# Nanobody variants against a bacterial antibiotic biosynthesis monooxygenase

Target, antibiotic biosynthesis monooxygenase: MTGRRPVLAGLALAMLGGPAFAKEIGRVEELFPTYGLIGKMKAKPGMGPALVKILTAGAGEMPGCMAYLVAHEAKDPDAIWITELWDSKESHAASLKLPSVQEAIAKGRPMIAGFELSVETVPVIDTARN

Starting nanobody, numbered sequentially: QLQLQESGPGLVKPSETLSLTCTVSGGEFLSENYWLSWIRQPPGKGLEWIGHIDYSGSTYYNPSLKNRVTISVDTSKNQFSLKLSSVTAADTAVYYCARFEFGGAFLESRGQGTLVTVSS

This is the structural model for those sequences.
Amino acid sequence: MTGRRPVLAGLALAMLGGPAFAKEIGRVEELFPTYGLIGKMKAKPGMGPALVKILTAGAGEMPGCMAYLVAHEAKDPDAIWITELWDSKESHAASLKLPSVQEAIAKGRPMIAGFELSVETVPVIDTARN
Amino acid sequence: QLQLQESGPGLVKPSETLSLTCTVSGGEFLSENYWLSWIRQPPGKGLEWIGHIDYSGSTYYNPSLKNRVTISVDTSKNQFSLKLSSVTAADTAVYYCARFEFGGAFLESRGQGTLVTVSS
Repeated sequence: MTGRRPVLAGLALAMLGGPAFAKEIGRVEELFPTYGLIGKMKAKPGMGPALVKILTAGAGEMPGCMAYLVAHEAKDPDAIWITELWDSKESHAASLKLPSVQEAIAKGRPMIAGFELSVETVPVIDTARN
Repeated sequence: QLQLQESGPGLVKPSETLSLTCTVSGGEFLSENYWLSWIRQPPGKGLEWIGHIDYSGSTYYNPSLKNRVTISVDTSKNQFSLKLSSVTAADTAVYYCARFEFGGAFLESRGQGTLVTVSS
């Protein structure tokens, strides 16, 4: 059943007065991210793998988080890239108060040398590849 | 509103020390979740981090620069500073100060940047 489709059903709403055209086209269950972050942190020398393990363990239940991708830079395991997608900026801000997130930060903090960049993004989904 | 403002000379002679100050206003200066940072962007290149200092005074410097970098804090003035010794033309860049918050969020507050040219 469901698996029909696609994207937003906003178009369907415009046809409330028509026959079942809008209803028959189906509906979109997808939630689009509206807020993203891309960042690069540096672990203290040799601590990259341990820091990544802590960061990924803390990524469990974060309401509103749609993607949390942690990666080592290919030639430097102490350079860590994090890509996040959220349904809203507010959900991201609320995640800061979660006990699991605060625990991961506390465990990870001694391993962090610093941060090289942090960029807020506005996600854009290119459906041409679907 | 939190503001970070770089100040210091825009021209430095080779072999001398580049010295910049960042004044933080309109918000908290230090907290256990903050890193105070210096970052630079050489002409036509990407951002390069220089170093960080945390609330405990611990510093961490980019290994490529480590023997030339000193970052310090003056909490009485809500300022932190950068000294980069023995500069060459390769140190010509726009220098930014920034505050990174790590509390489940990558939140960067960055100054406007100041161009420092190393030239005879």

Every structure and binding outcome here comes from computation, not from experiment.

## Aromatic side chains across the CDRs

The bottom line on round 1, W35F/F106G, is improved predicted binding. In CDR1, the smaller F35 still packs against target R109, I112 and F115. In CDR3, G106 gives up the ring's contacts with target M41, I82 and F115 but keeps a backbone hydrogen bond to S118. The pose shifts: binder W49 gains target A113 and G114, binder E101 gains target L96, and binder N33 and H52 lose hydrogen bonds. Less bulk may let the nanobody settle better, though neither substitution is isolated. Both carry forward.

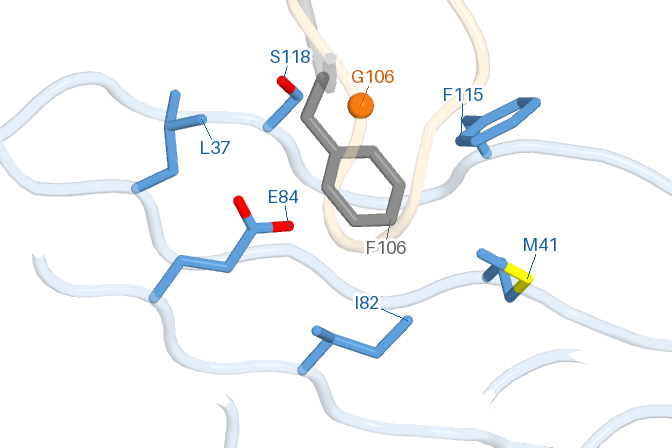
F106G beside target M41, I82, F115 and S118, with the old side chain gray, the new one orange and target residues blue. Each close-up shows one of several predicted models, with close polar atoms joined by dashes; some don't hold up in repeat predictions, and the text doesn't count them.

In round 2, there is reason to expect that Y60W/F102Y weakens binding relative to the best design so far. W60 in CDR2 keeps target K44 and A113. Y102 in CDR3 gains target R109 but loses M41, L55, G108 and F115, perhaps because a hydroxyl suits that nonpolar patch poorly.

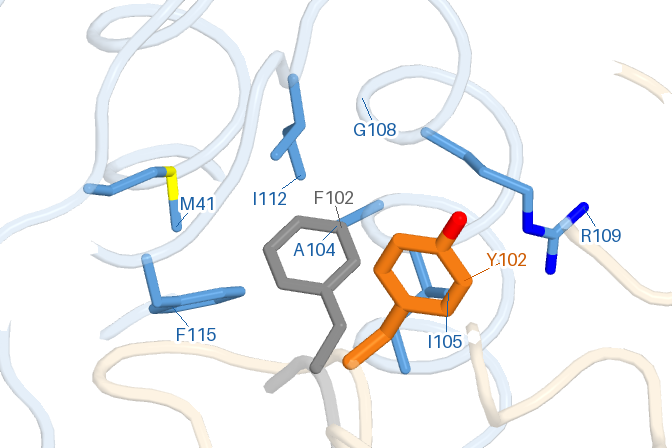
F102Y with target M41, I105, R109, I112 and F115.

Round 3, D54E/G106L, is likely a large setback. Beforehand, D54 in CDR2 lies against target R109 and binder G106 bonds to target S118. The variant cannot be placed reliably, so there are no new contacts to explain the result.

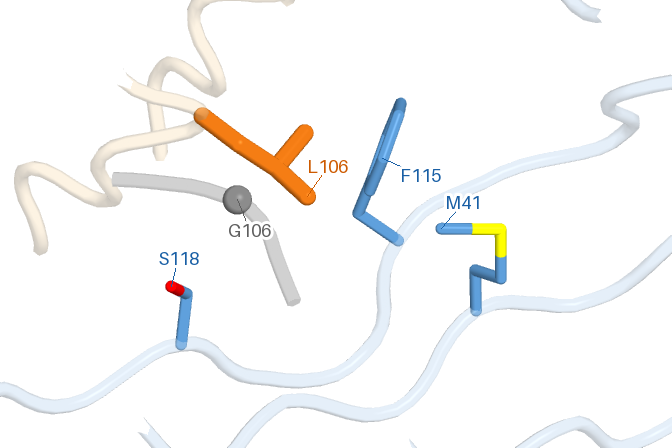
G106L with target M41, F115 and S118.

## CDR2 and the surface around target R109 and A113

The D54I/Y60V variant of round 4 is predicted to engage the target less strongly than the best design so far. I54 has no lasting contact where aspartate meets target R109, and V60 only grazes target A113 where tyrosine also reaches K44. Both the lost negative charge near arginine and the shorter reach may matter.

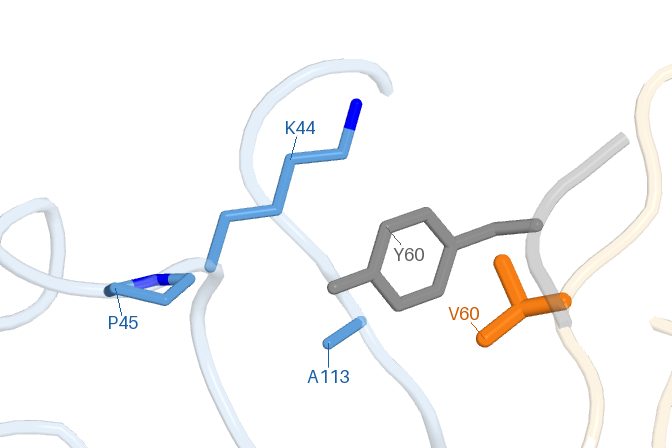
Y60V with target K44, P45 and A113.

Should the binder carry D54S/E108L, as in round 5, its predicted affinity falls sharply. The pair removes two acidic side chains, one against target R109 and one in CDR3 that skims target S118. No dependable pose emerges, leaving the cause open.

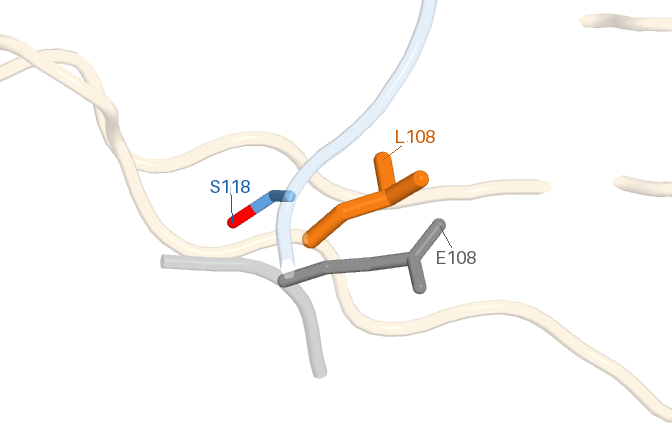
E108L with target S118.

For round 6, N33L/Y60V, the bottom line is poorer predicted binding. Position 33 in CDR1 only brushes the target's helical surface with either side chain. V60 holds target A113 but loses K44. New backbone hydrogen bonds from binder A105 and L107 to target S118 apparently do not compensate.

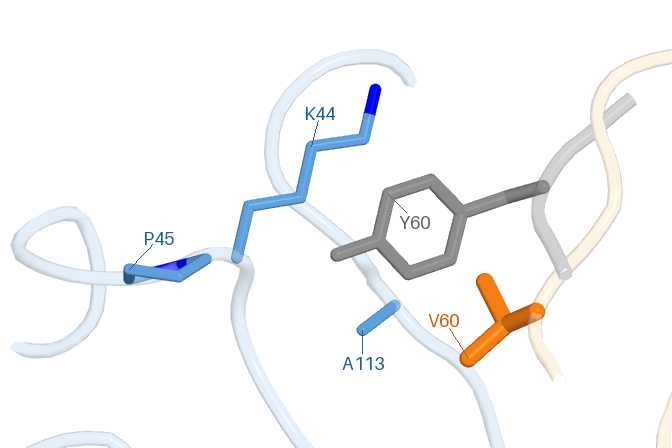
Y60V near target K44, P45 and A113.

Round 7 gives reason to expect that D54I/Y60I makes binding weaker. I54 again lets go of target R109, and I60, like valine, reaches target A113 but not K44. Elsewhere, CDR3 gains contacts with target L117 and S118 and loses L96. Short branched side chains seem poor replacements at these CDR2 positions, though their effects cannot be separated.

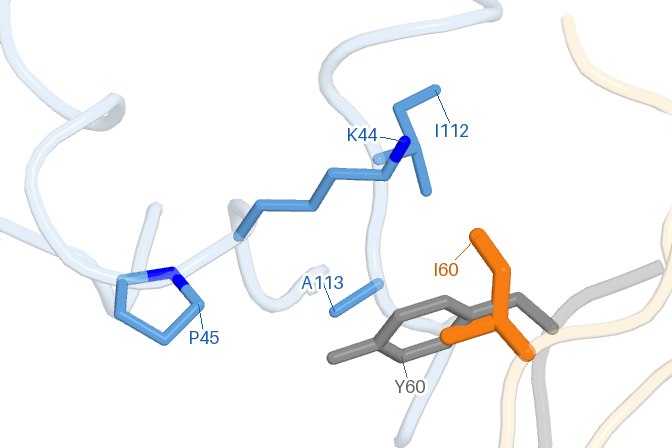
Y60I with target K44, P45, I112 and A113.

## CDR3 between the target's helices and strands

Round 8, F102L, is likely a large improvement. Phenylalanine touches target M41, L55, I105, G108, I112 and F115, whereas leucine rests on I105 and R109 on the helical side and F115 on a strand. The longer contact list thus belongs to the poorer design. A smaller, still nonpolar side chain may fit with less strain. This substitution is tested alone, so it earns the credit, and it joins W35F/F106G.

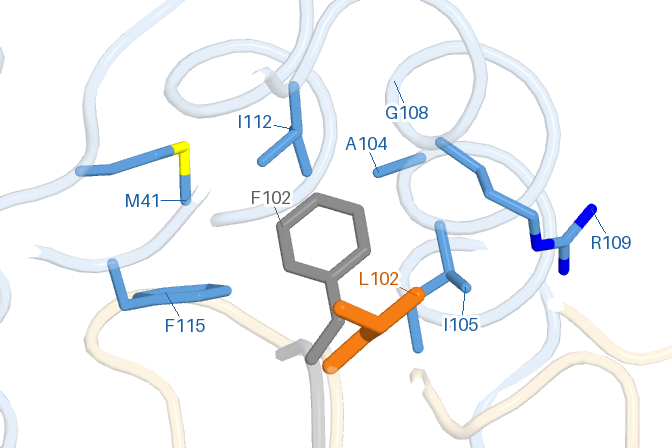
F102L with target M41, I105, R109, I112 and F115.

In round 9, the E101K/G104R variant is modelled as engaging the target far less strongly than the best design so far. K101 keeps target L96 despite the reversed charge. Binder G104 lightly touches a largely nonpolar cluster including target M41, Y68, I82 and F115. Arginine instead lies against target M62 and Y68 and hydrogen-bonds to the G58 backbone. Housing its bulk and charge may cost more than those contacts return, though K101 could also contribute.

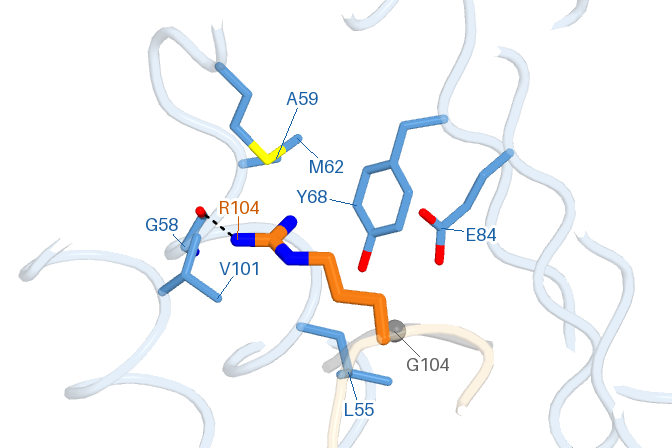
G104R with target G58, M62, Y68 and E84.

## CDR1 and CDR2 hydrogen bonds and the CDR3 glycines

Should the binder carry round 10's N33P/Y60F, its affinity is expected to drop steeply. In the best design so far, N33 hydrogen-bonds to target Q102, while proline makes no steady contact and may constrain CDR1. F60 retains target K44 and A113. That points toward the proline, without excluding a role for the missing tyrosine hydroxyl.

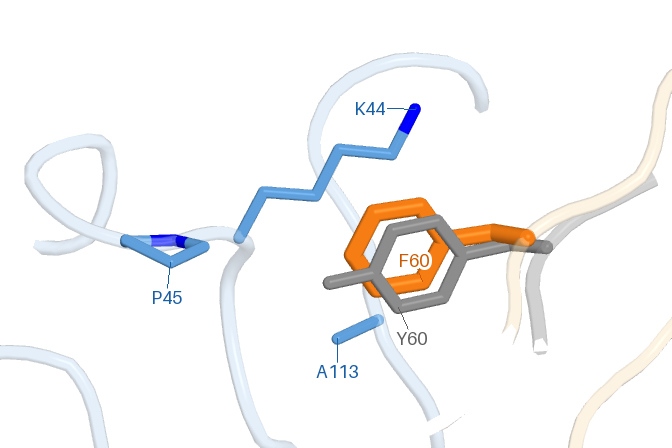
Y60F with target K44, P45 and A113.

Round 11, H52Y/Y55E in CDR2, comes down to poorer predicted binding. Y52 stays against target A113, but the hydrogen bond moves from that residue's backbone to the backbone of I112. E55 scarcely reaches target R109, on which tyrosine rests. An opposite charge may be no substitute for a ring lying along the arginine.

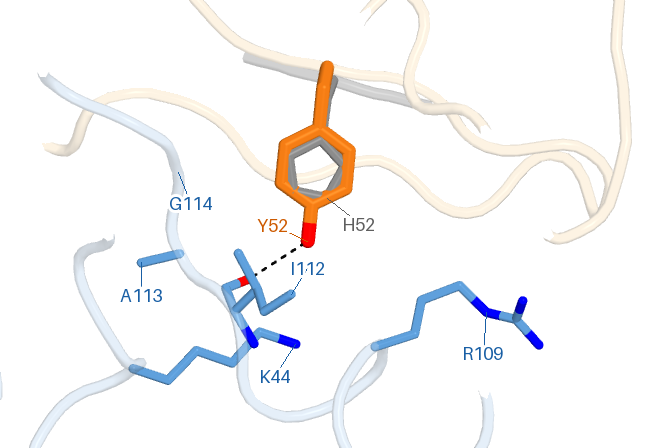
H52Y with target R109, I112, A113 and G114.

There is reason to expect that H52D/G104I, in round 12, makes binding much weaker. It replaces the histidine that bonds to target A113 and puts a branched side chain where glycine sits near target Y68 and I82. Crowding is plausible, but without a trustworthy pose the contacts cannot confirm it.

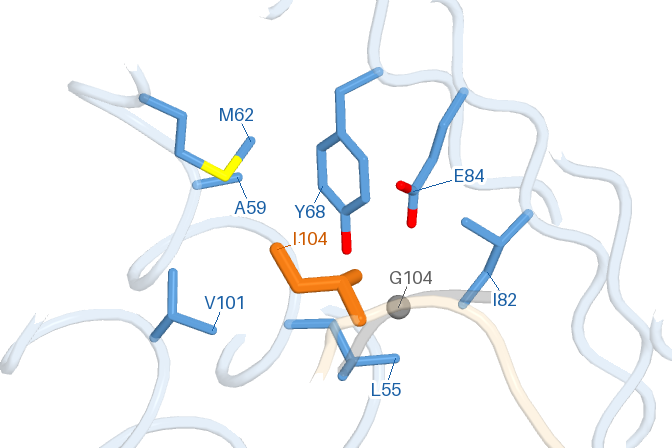
G104I with target L55, M62, Y68, I82 and E84.

Round 13, L102F/G103S, is likely a major setback. F102 regains target M41, L55, G108 and I112 but lacks leucine's contacts with R109 and F115. S103 hydrogen-bonds to target H92 and presses on L96, where glycine makes only light contact. Undoing round 8 could account for the loss, so the serine's own effect is unclear.

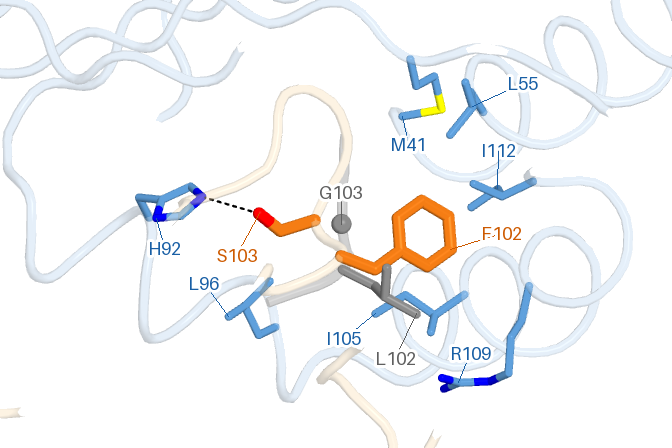
L102F/G103S with target M41, L55, H92, L96, I105 and R109.

## Backbone contacts with target R109 and S118

The E32D/F100H variant of round 14 is predicted to engage the target more strongly than the best design so far. D32 in CDR1 keeps the backbone hydrogen bond to target R109, and H100 in CDR3 keeps a ring against target F115. Binder E108 gains a backbone hydrogen bond to target S118. The smaller side chains may let the loops adjust, but neither can be credited alone. Both carry forward.

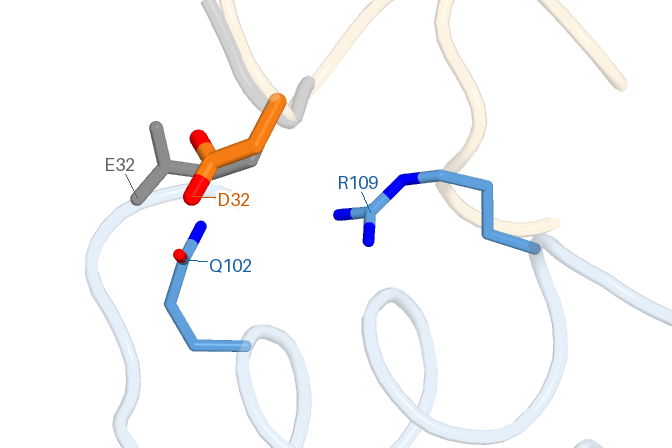
E32D with target Q102 and R109.

Should the binder carry D32Y, as in round 15, its computed affinity holds about steady. Tyrosine preserves the backbone bond and adds packing against target I105, A106 and R109, while binder D54 loses its contact with that arginine. Gain and loss may cancel, and D32 stays.

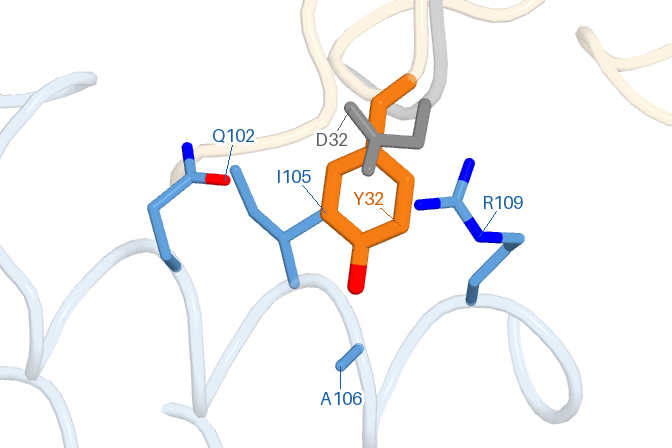
D32Y with target Q102, I105, A106 and R109.

The bottom line on round 16, G104D/E108Q, is much poorer predicted binding. Aspartate puts a negative charge where glycine lies near target E84 and several nonpolar residues, and glutamine replaces the residue whose backbone bonds to target S118. Repulsion or charge burial is possible, but the pose is too uncertain to tell.

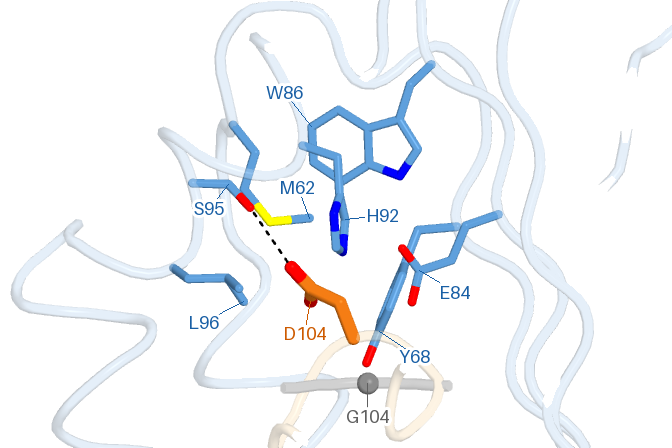
G104D with target M62, Y68, E84, W86 and H92.

## The whole interface

The best design overall comes from round 14 and carries E32D/W35F/F100H/F102L/F106G. It ranks far above the start, with a confidently predicted interface.

Its sequence: QLQLQESGPGLVKPSETLSLTCTVSGGEFLSDNYFLSWIRQPPGKGLEWIGHIDYSGSTYYNPSLKNRVTISVDTSKNQFSLKLSSVTAADTAVYYCARHELGGAGLESRGQGTLVTVSS

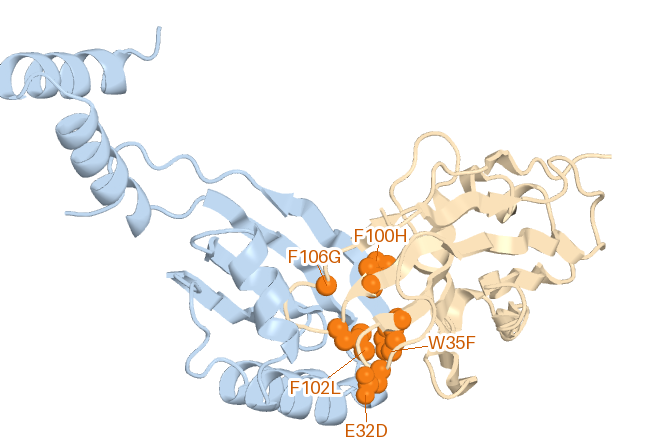
The final complex, with the target pale blue, the binder pale orange and the side chains that differ from the start as orange spheres.

The predictions favor moderately sized side chains against target I105, R109, I112 and F115. The clearest case is leucine over phenylalanine at binder position 102. Binder F35, H100 and G106 are also favored, though only as parts of pairs. In CDR3, the backbones of G106 and E108 bond to target S118 and that of A105 to target E84, while binder E101 meets target H92 and L96.

Around this core, the predictions favor keeping binder D54 and Y55 against target R109, binder N33 bonded to target Q102, and binder W49, H52 and Y60 around target A113, with the tyrosine also reaching K44. Support here is less direct, since W49 is never varied and the others change only in pairs. Binder position 32 bonds through its backbone and accepts aspartate or tyrosine.

The predictions argue against adding a side chain at binder position 104, where arginine, isoleucine and aspartate each appear in a far poorer pair. They also disfavor designs with an aromatic ring at 102, proline at 33 or a short branched residue at 60. On this target, extra contacts alone are no reason to choose a larger side chain.